Substitutions in a nanobody against an SCP2 domain protein

The target was an SCP2 domain-containing protein from unclassified Candidatus Aminicenantes, possibly just one domain of it: MAYFKDEKEMLDVQRAFFSKVASDPEVGPQLRASKLIIRFISRDPEGTVTIDCRGAAEEGKYFGVAFGESPLSPDITLTTSADLGHEFWLGKANMVNALFSGKAKASGDVSLAMKFLPSLKRIAAIYKQVLTALDRQDLLLK

The starting binder was a 113-residue nanobody: QVQLVESGGGLVQPGRSLRLSCAASGYTLSISLVAWYRQAPGKQRELVASIMVLWGTYYADSVKGRFTISRDNGKNTVYLQMNSLKPEDTAVYYCNVDLGKYWGQGTQVTVSS

Backbone model:
């Protein structure tokens, strides 16, 4: 059974999640400093989010977040199933295996994404906090 | 200038072990997606193993349980420990970073009875 029943359920979680990451005083500035535009594309359900660390951001945010179609040209695009993406944000995915087995697809200069490795633990903690705040503890993985 | 230098290849009998090294200059391997590929004569180059910090590892089915990829960040070096070697492991082994961005020159591994 898929983790999210439909696009709306997934996007409700993703909107809360990326809003909290974009305002986080630890990881927000780290992402902003990268100056990258990063796109995440989900399948089953479908969804697209674009992170804009170069353009103007809303007050209180370190970077921009757009859902759906975006005219920005990403430096990096990562495409996964929604289930694999969920495991990734929880810090539970073996992304090397996913990339080489074809379960995930990456394009652009992947070496630039390595700037975020120190932030991944904090990002996963934020994701878990968002799931708890939305009363979705059922989506936490062991 | 980026250079990747493989070493540790050689001629060995089946069942023996070798450890390959990929040492980098001008590029930091500890934060890179590092992969070992191999190419036997007349065959296409194939992925063997890959590693990236915090993102995990990958092994081709033909080498799972026999090969182990690891890294030494202090030496800017990635290793491929190859145990229980078989004649079908005979190939030139190449180090690669970041999905083809840079390649080493290769090191020959020959497994023959």
């Amino acid at each position: 059974m898929a983790y999210f029943k439909d696009e709306k359920e997934m996007l409700d979680v993703q909107r809360a999640f990326f809003s909290k990451v974009a305002s986080d005083p630890e990881v927000g500035p780290q992402l902003r400093a990268s100056k990258l535009i990063i796109r995440f594309i989900s399948r089953d359900p479908e969804g697209t989010v674009t992170i804009d660390c170069r353009g103007a951001a809303e007050e209180g945010k370190y970077f921009g977040v757009a859902f759906g179609e975006s005219p920005l040209s990403p430096d990096i695009t990562l495409t996964t199933s929604a289930d694999l993406g969920h495991e990734f944000w929880l810090g539970k995915a073996n992304m090397v295996n996913a990339l080489f087995s074809g379960k995930a697809k990456a394009s652009g200069d992947v070496s630039l994404a390595m700037k975020f490795l120190p932030s991944l633990k904090r990002i996963a903690a934020i994701y878990k906090q968002v799931l708890t705040a939305l009363d979705r503890q059922d989506l936490l993985l062991k | 200038q980026v250079q990747l230098v493989e070493s540790g290849g050689g001629l060995v009998q089946p069942g023996r072990s070798l450890r390959l090294s990929c040492a980098a200059s001008g590029y930091t391997l500890s934060i890179s997606l590092v992969a070992w590929y191999r190419q036997a004569p007349g065959k296409q180059r194939e992925l063997v193993a890959s590693i990236m910090v915090l993102w995990g590892t990958y092994y081709a089915d033909s080498v799972k349980g026999r090969f182990t990829i690891s890294r030494d960040n202090g030496k800017n070096t990635v290793y491929l420990q190859m145990n229980s070697l078989k004649p079908e492991d005979t190939a030139v082994y190449y180090c690669n970073v970041d999905l083809g961005k840079y390649w080493g020159q290769g090191t020959q591994v020959t497994v023959s009875s």

The target site was mostly helical and hydrophobic, including F88, M95, V96, L99, F100, V110, M114, L117 and L120, with polar N94 and D109 in loops. Numbering runs sequentially along each chain, without an antibody scheme. All structures and binding effects here were computed, not measured in a laboratory.

The first design put L33→D in CDR1 and G56→P in CDR2. The starting nanobody had no reliable placement, so its contacts were unknown. For predicted binding, the pair was detrimental. This variant could not be placed either, leaving the cause unclear, and the start remained the current lead.

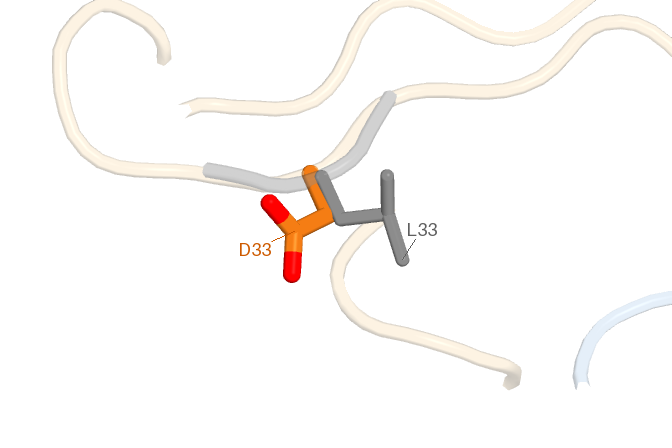
L33→D, with the old binder laid onto the new pose, the old side chain gray and the new orange; target residues, blue elsewhere, are too distant to draw. Each close-up shows one of several predicted models, with close polar atoms joined by dashes; the description keeps to bonds found in a majority of the models.

Next came L54→I in CDR2 and K101→D in CDR3, again with no known contacts. Honestly, the mutant looked like a step backward in the predictions. Its position stayed uncertain, so contacts could implicate neither the altered branching nor the charge reversal. Both substitutions were dropped.

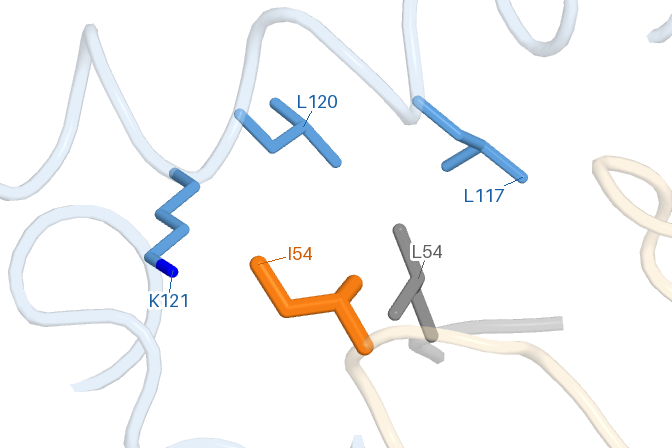
L54→I beside target L117, L120 and K121.

V53→A shortened a CDR2 side chain while D98→N removed a CDR3 charge, both from unknown surroundings. Following these substitutions, the modelled complex was more stable, and this became the current lead. A credible pose emerged, with A53 grazing target L117 and N98 against target S111. A neutral amide may have been easier to bury than a carboxylate, though either change could have been responsible.

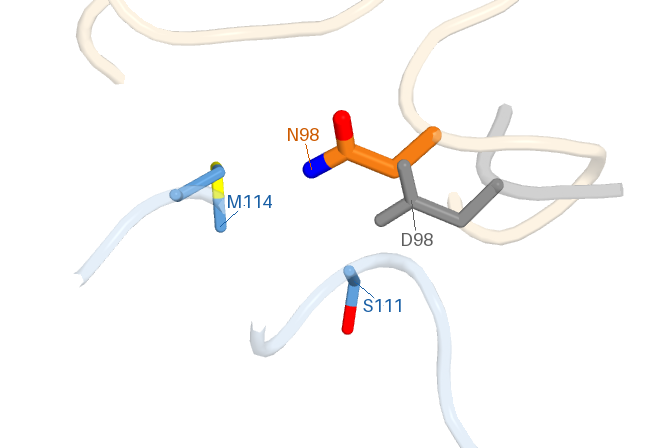
D98→N beside target S111 and M114.

On that background came Y27→F in CDR1 and T57→Y in CDR2. Y27 had brushed target M114, and T57 had made a backbone hydrogen bond to target N94. The pair was expected to weaken the complex and was discarded. The bond survived, but F27 had no persistent partner, and binder I31, W55 and N98 lost their packing against target L117, L99 and S111, respectively, suggesting a shifted interface.

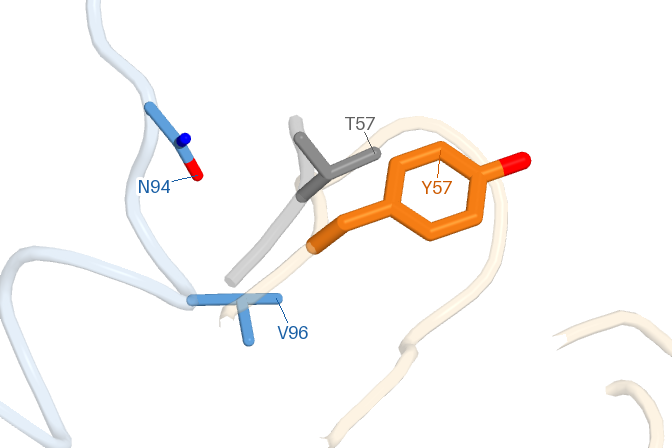
T57→Y beside target N94 and V96.

S32→D in CDR1 and A53→G in CDR2 replaced residues that lightly touched target M114 and L117, respectively. Predicted affinity was far lower than the current lead's, and no dependable pose remained. A charge near methionine could have been costly, as could a more flexible loop.

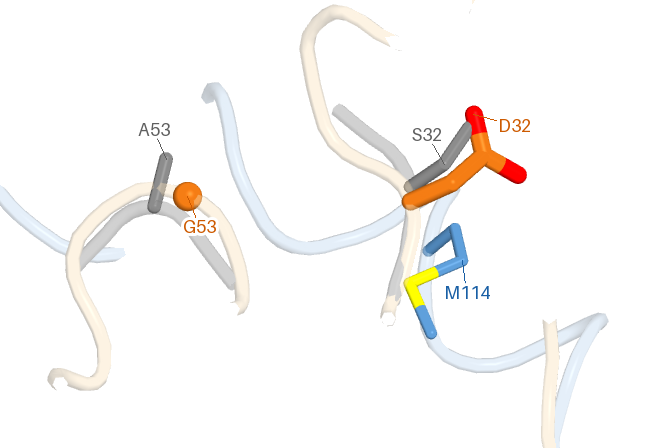
S32→D and A53→G with target M114.

Another design combined I51→L in CDR2 with L99→H in CDR3. I51 had skimmed target V96, while binder L99 rested against target F100 and V110. The combination was strongly detrimental to computed binding, and placement became uncertain. I suspect the more polar histidine suited that greasy patch poorly, although it was not tested alone.

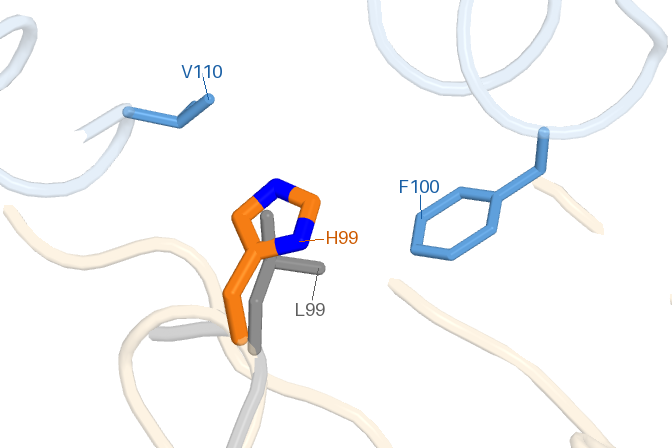
Binder L99→H, laid onto the earlier design's pose, with target F100 and V110.

L54→I was then paired with Y58→M, both in CDR2. L54 had just reached target L117 and L120, and Y58 lay against target V96, N97 and F100. The modelled mutant looked like a long step backward. It had no convincing pose, perhaps because flexible methionine could not replace a flat ring, or because isoleucine constrained the loop.

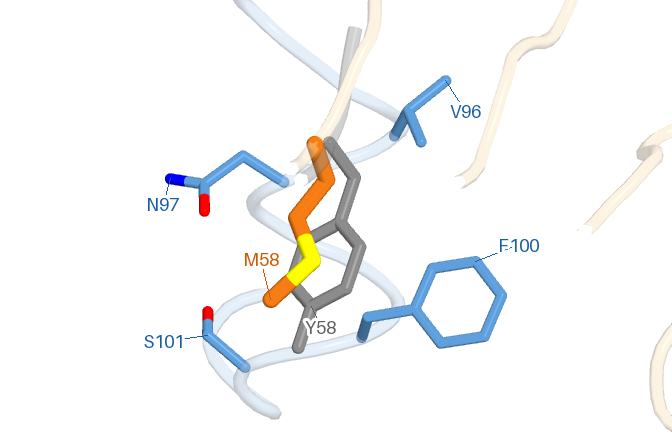
Y58→M beside target V96, N97, F100 and S101.

S50→D and W55→S also fell in CDR2. S50 had sat against target F100. W55 had contacted target F88, M95, L99, A113, L117 and L120, with main-chain hydrogen bonds to M95 and V96. Afterward, the predicted complex was far less stable, with no settled arrangement. Serine presumably could not fill the indole's space, and aspartate brought charge to an aromatic surface.

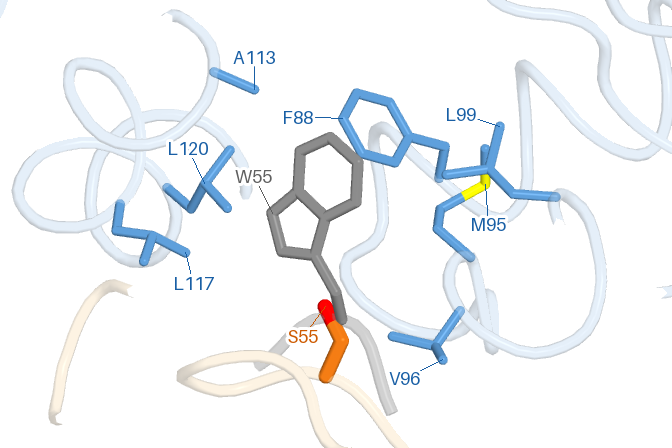
W55→S, laid onto the earlier design's pose, with target F88, M95, V96, L99, A113, L117 and L120.

L54→I returned with Y58→W, changing the leucine near target L117 and L120 and the tyrosine on target V96, N97 and F100. This was expected to weaken the complex greatly, and again the pose was unresolved. Tryptophan may have been too bulky, but isoleucine was common to both designs that had changed Y58.

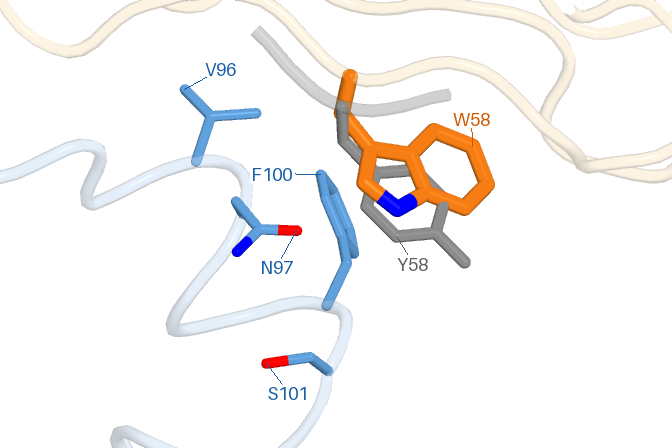
Y58→W beside target V96, N97, F100 and S101.

With the current lead still V53→A plus D98→N, CDR2 received M52→W and T57→M. M52 had leaned on target M114 and L117, and T57 had bonded to target N94. Computed affinity was lower, so neither was kept. The backbone bond persisted, W52 met target V96, V110 and A113, and A53 settled against target L117. However, W55 and N98 lost their packing with target L99 and S111, so the large ring may have displaced its neighbours.

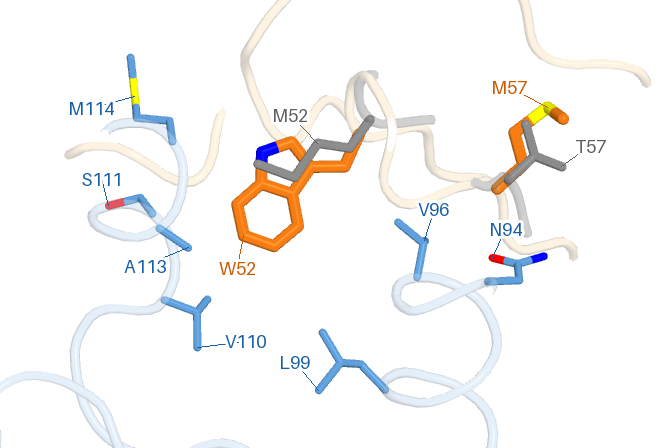
M52→W and T57→M with target N94, V96, V110, A113 and M114.

S32→A in CDR1 and L54→G in CDR2 trimmed residues with only glancing contacts, the serine to target M114 and the leucine to target L117 and L120. For predicted binding, this was beneficial, and both joined the current lead. A32 had no lasting contact and G54 grazed target L117. Binder I31 and M52 actually lost packing with target L117, as did W55 with target L99, so contacts did not explain the gain. Glycine possibly eased the turn before W55.

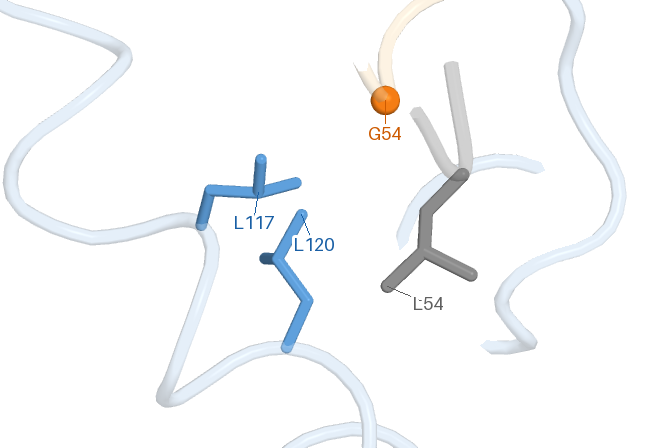
L54→G beside target L117 and L120.

M52→L in CDR2 came with N98→P in CDR3. By now M52 rested on target M114, and N98 brushed target D109, V110 and S111. Frankly, the mutant looked like a major setback in the predictions and was dropped. It lacked a trustworthy pose; proline may have distorted CDR3, or branched leucine may have fitted less well than methionine.

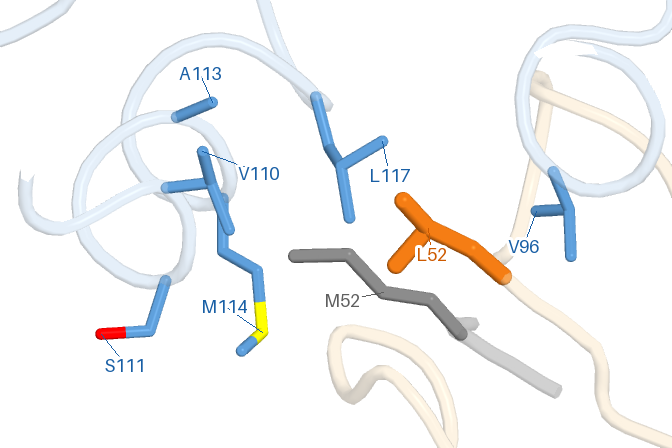
M52→L beside target V110, S111, M114 and L117.

T28→D changed a CDR1 residue with no regular target partner, and I51→H a CDR2 residue that skimmed target V96. Following these substitutions, the computed complex was more stable, and the design became the current lead. D28 still lacked a partner and H51 still only skimmed target V96, so the contacts offered no explanation.

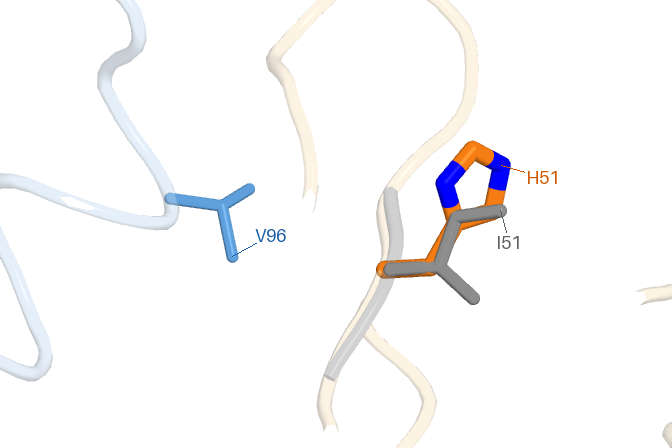
I51→H beside target V96.

A53→V and G54→S enlarged adjacent CDR2 residues. Both had lightly touched target L117, and A53 also target M114. The pair was expected to weaken the complex substantially and was rejected. V53 pressed against target M114, and S54 brushed target L117 and L120. W55 regained target L99 but lost packing with F116 and L120, while binder L33 lost target V110. The added bulk probably reseated the tryptophan.

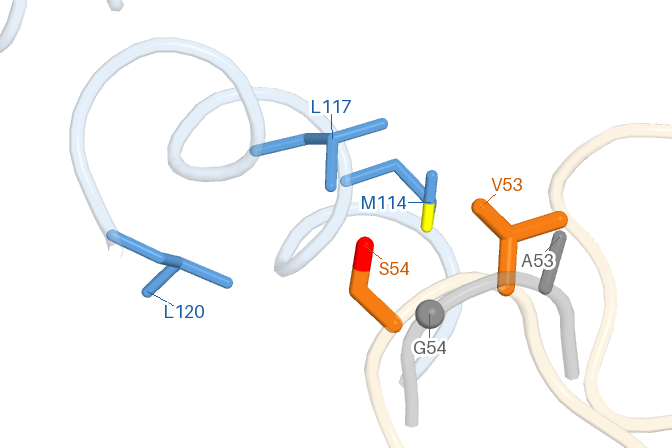
A53→V and G54→S with target M114, L117 and L120.

G54→L restored leucine where glycine had grazed target L117, and Y58→F removed the hydroxyl from the ring on target V96, N97 and F100. Predicted affinity fell far below the current lead's. F58 kept the same partners and L54 packed against target L117 and L120, but W55 again lost target F116 and L120. Leucine may have competed with tryptophan for space, though the missing hydroxyl could also have mattered.

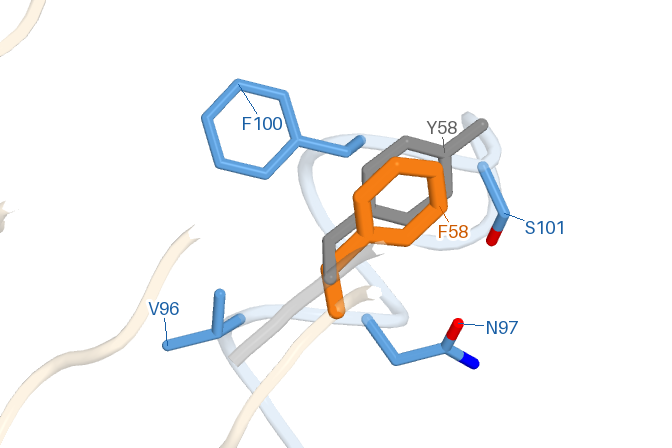
Y58→F beside target V96, N97, F100 and S101.

T57→P and N98→A altered the CDR2 residue bonded to target N94 and the CDR3 residue now lying against target V110. They were severely detrimental to modelled binding, leaving no clear pose. Proline lacks an amide hydrogen and restricts the backbone, so it may have disrupted that bond, while alanine offered less packing surface.

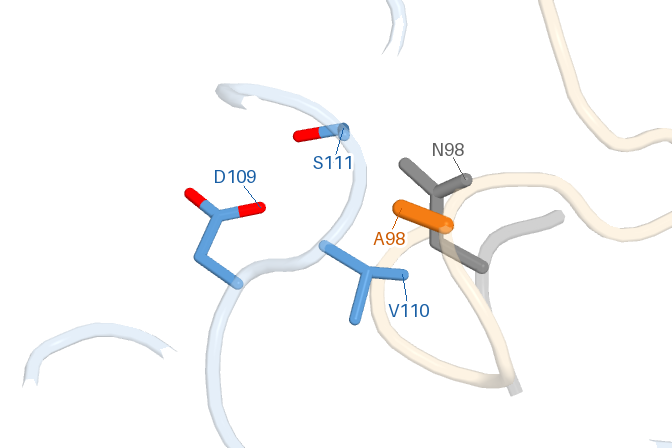
N98→A beside target D109, V110 and S111.

L33→K in CDR1 was combined with S50→V in CDR2. L33 had covered target V96, F100 and V110, and S50 also met target F100. In the predictions, this mutant looked like a large step backward, and it could not be reliably positioned. Burying lysine there was probably expensive, and valine may have crowded the target's ring.

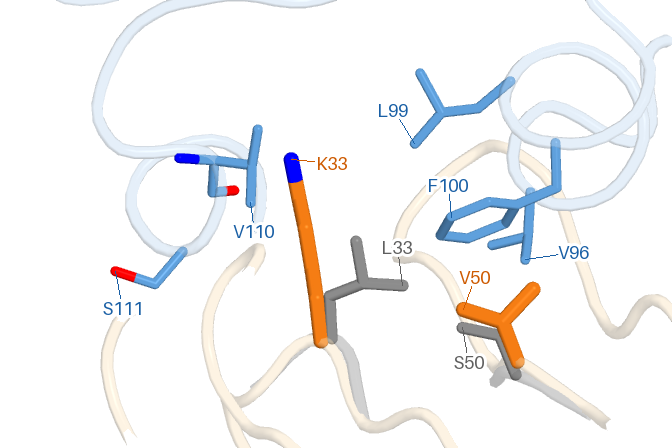
L33→K and S50→V, laid onto the earlier design's pose, with target V96, F100 and V110.

I31→Y in CDR1 and L99→W in CDR3 introduced aromatics where isoleucine had touched target M114 and leucine target F100 and V110. The resulting complex was predicted to be much less stable. Y31 moved to target L117 and W99 to target L99 and F100, while binder L33 lost target V110. The larger rings seemed to pull the binder off that valine.

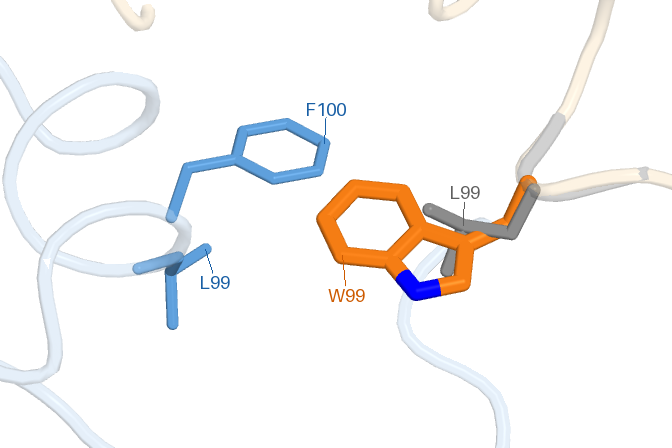
Binder L99→W, with the old binder laid onto the new pose, beside target L99 and F100.

The best design overall carried T28→D, S32→A, I51→H, V53→A, L54→G and D98→N: QVQLVESGGGLVQPGRSLRLSCAASGYDLSIALVAWYRQAPGKQRELVASHMAGWGTYYADSVKGRFTISRDNGKNTVYLQMNSLKPEDTAVYYCNVNLGKYWGQGTQVTVSS

It was predicted to bind far better than the start, although confidence in its interface was only moderate.

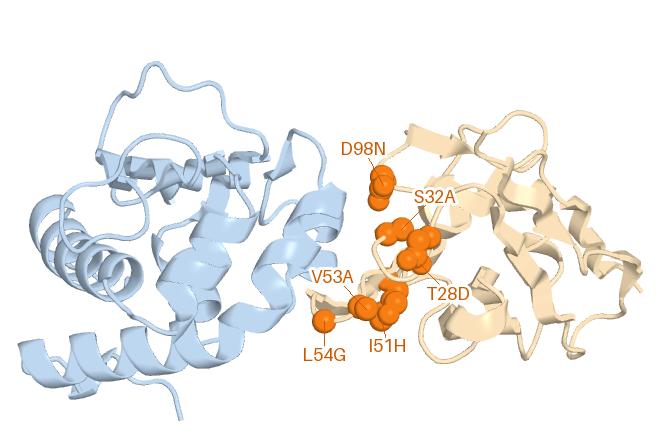
The whole final complex, with the target pale blue, the binder pale orange and side chains differing from the start as orange spheres.

The predictions favored a largely hydrophobic binding face built around binder W55, which packed against target F88, M95, A113, F116, L117 and L120. Backbone hydrogen bonds tied W55 to target M95 and V96, and T57 to target N94. Target F100 was surrounded by binder Y58, small S50, and leucines at 33, 99 and framework position 47. Binder I31 and M52 covered target M114, and neutral N98 met target V110.

They also favored small residues at binder positions 32, 53 and 54, and argued against charge at 32, 33 or 50, proline at 57 or 98, and large aromatics at 31, 52 or 99. Because substitutions always came in pairs, each preference remained an inference. On that evidence, this target called for keeping the tryptophan, tyrosine and leucines seated, and avoiding extra bulk that traded their contacts for new ones.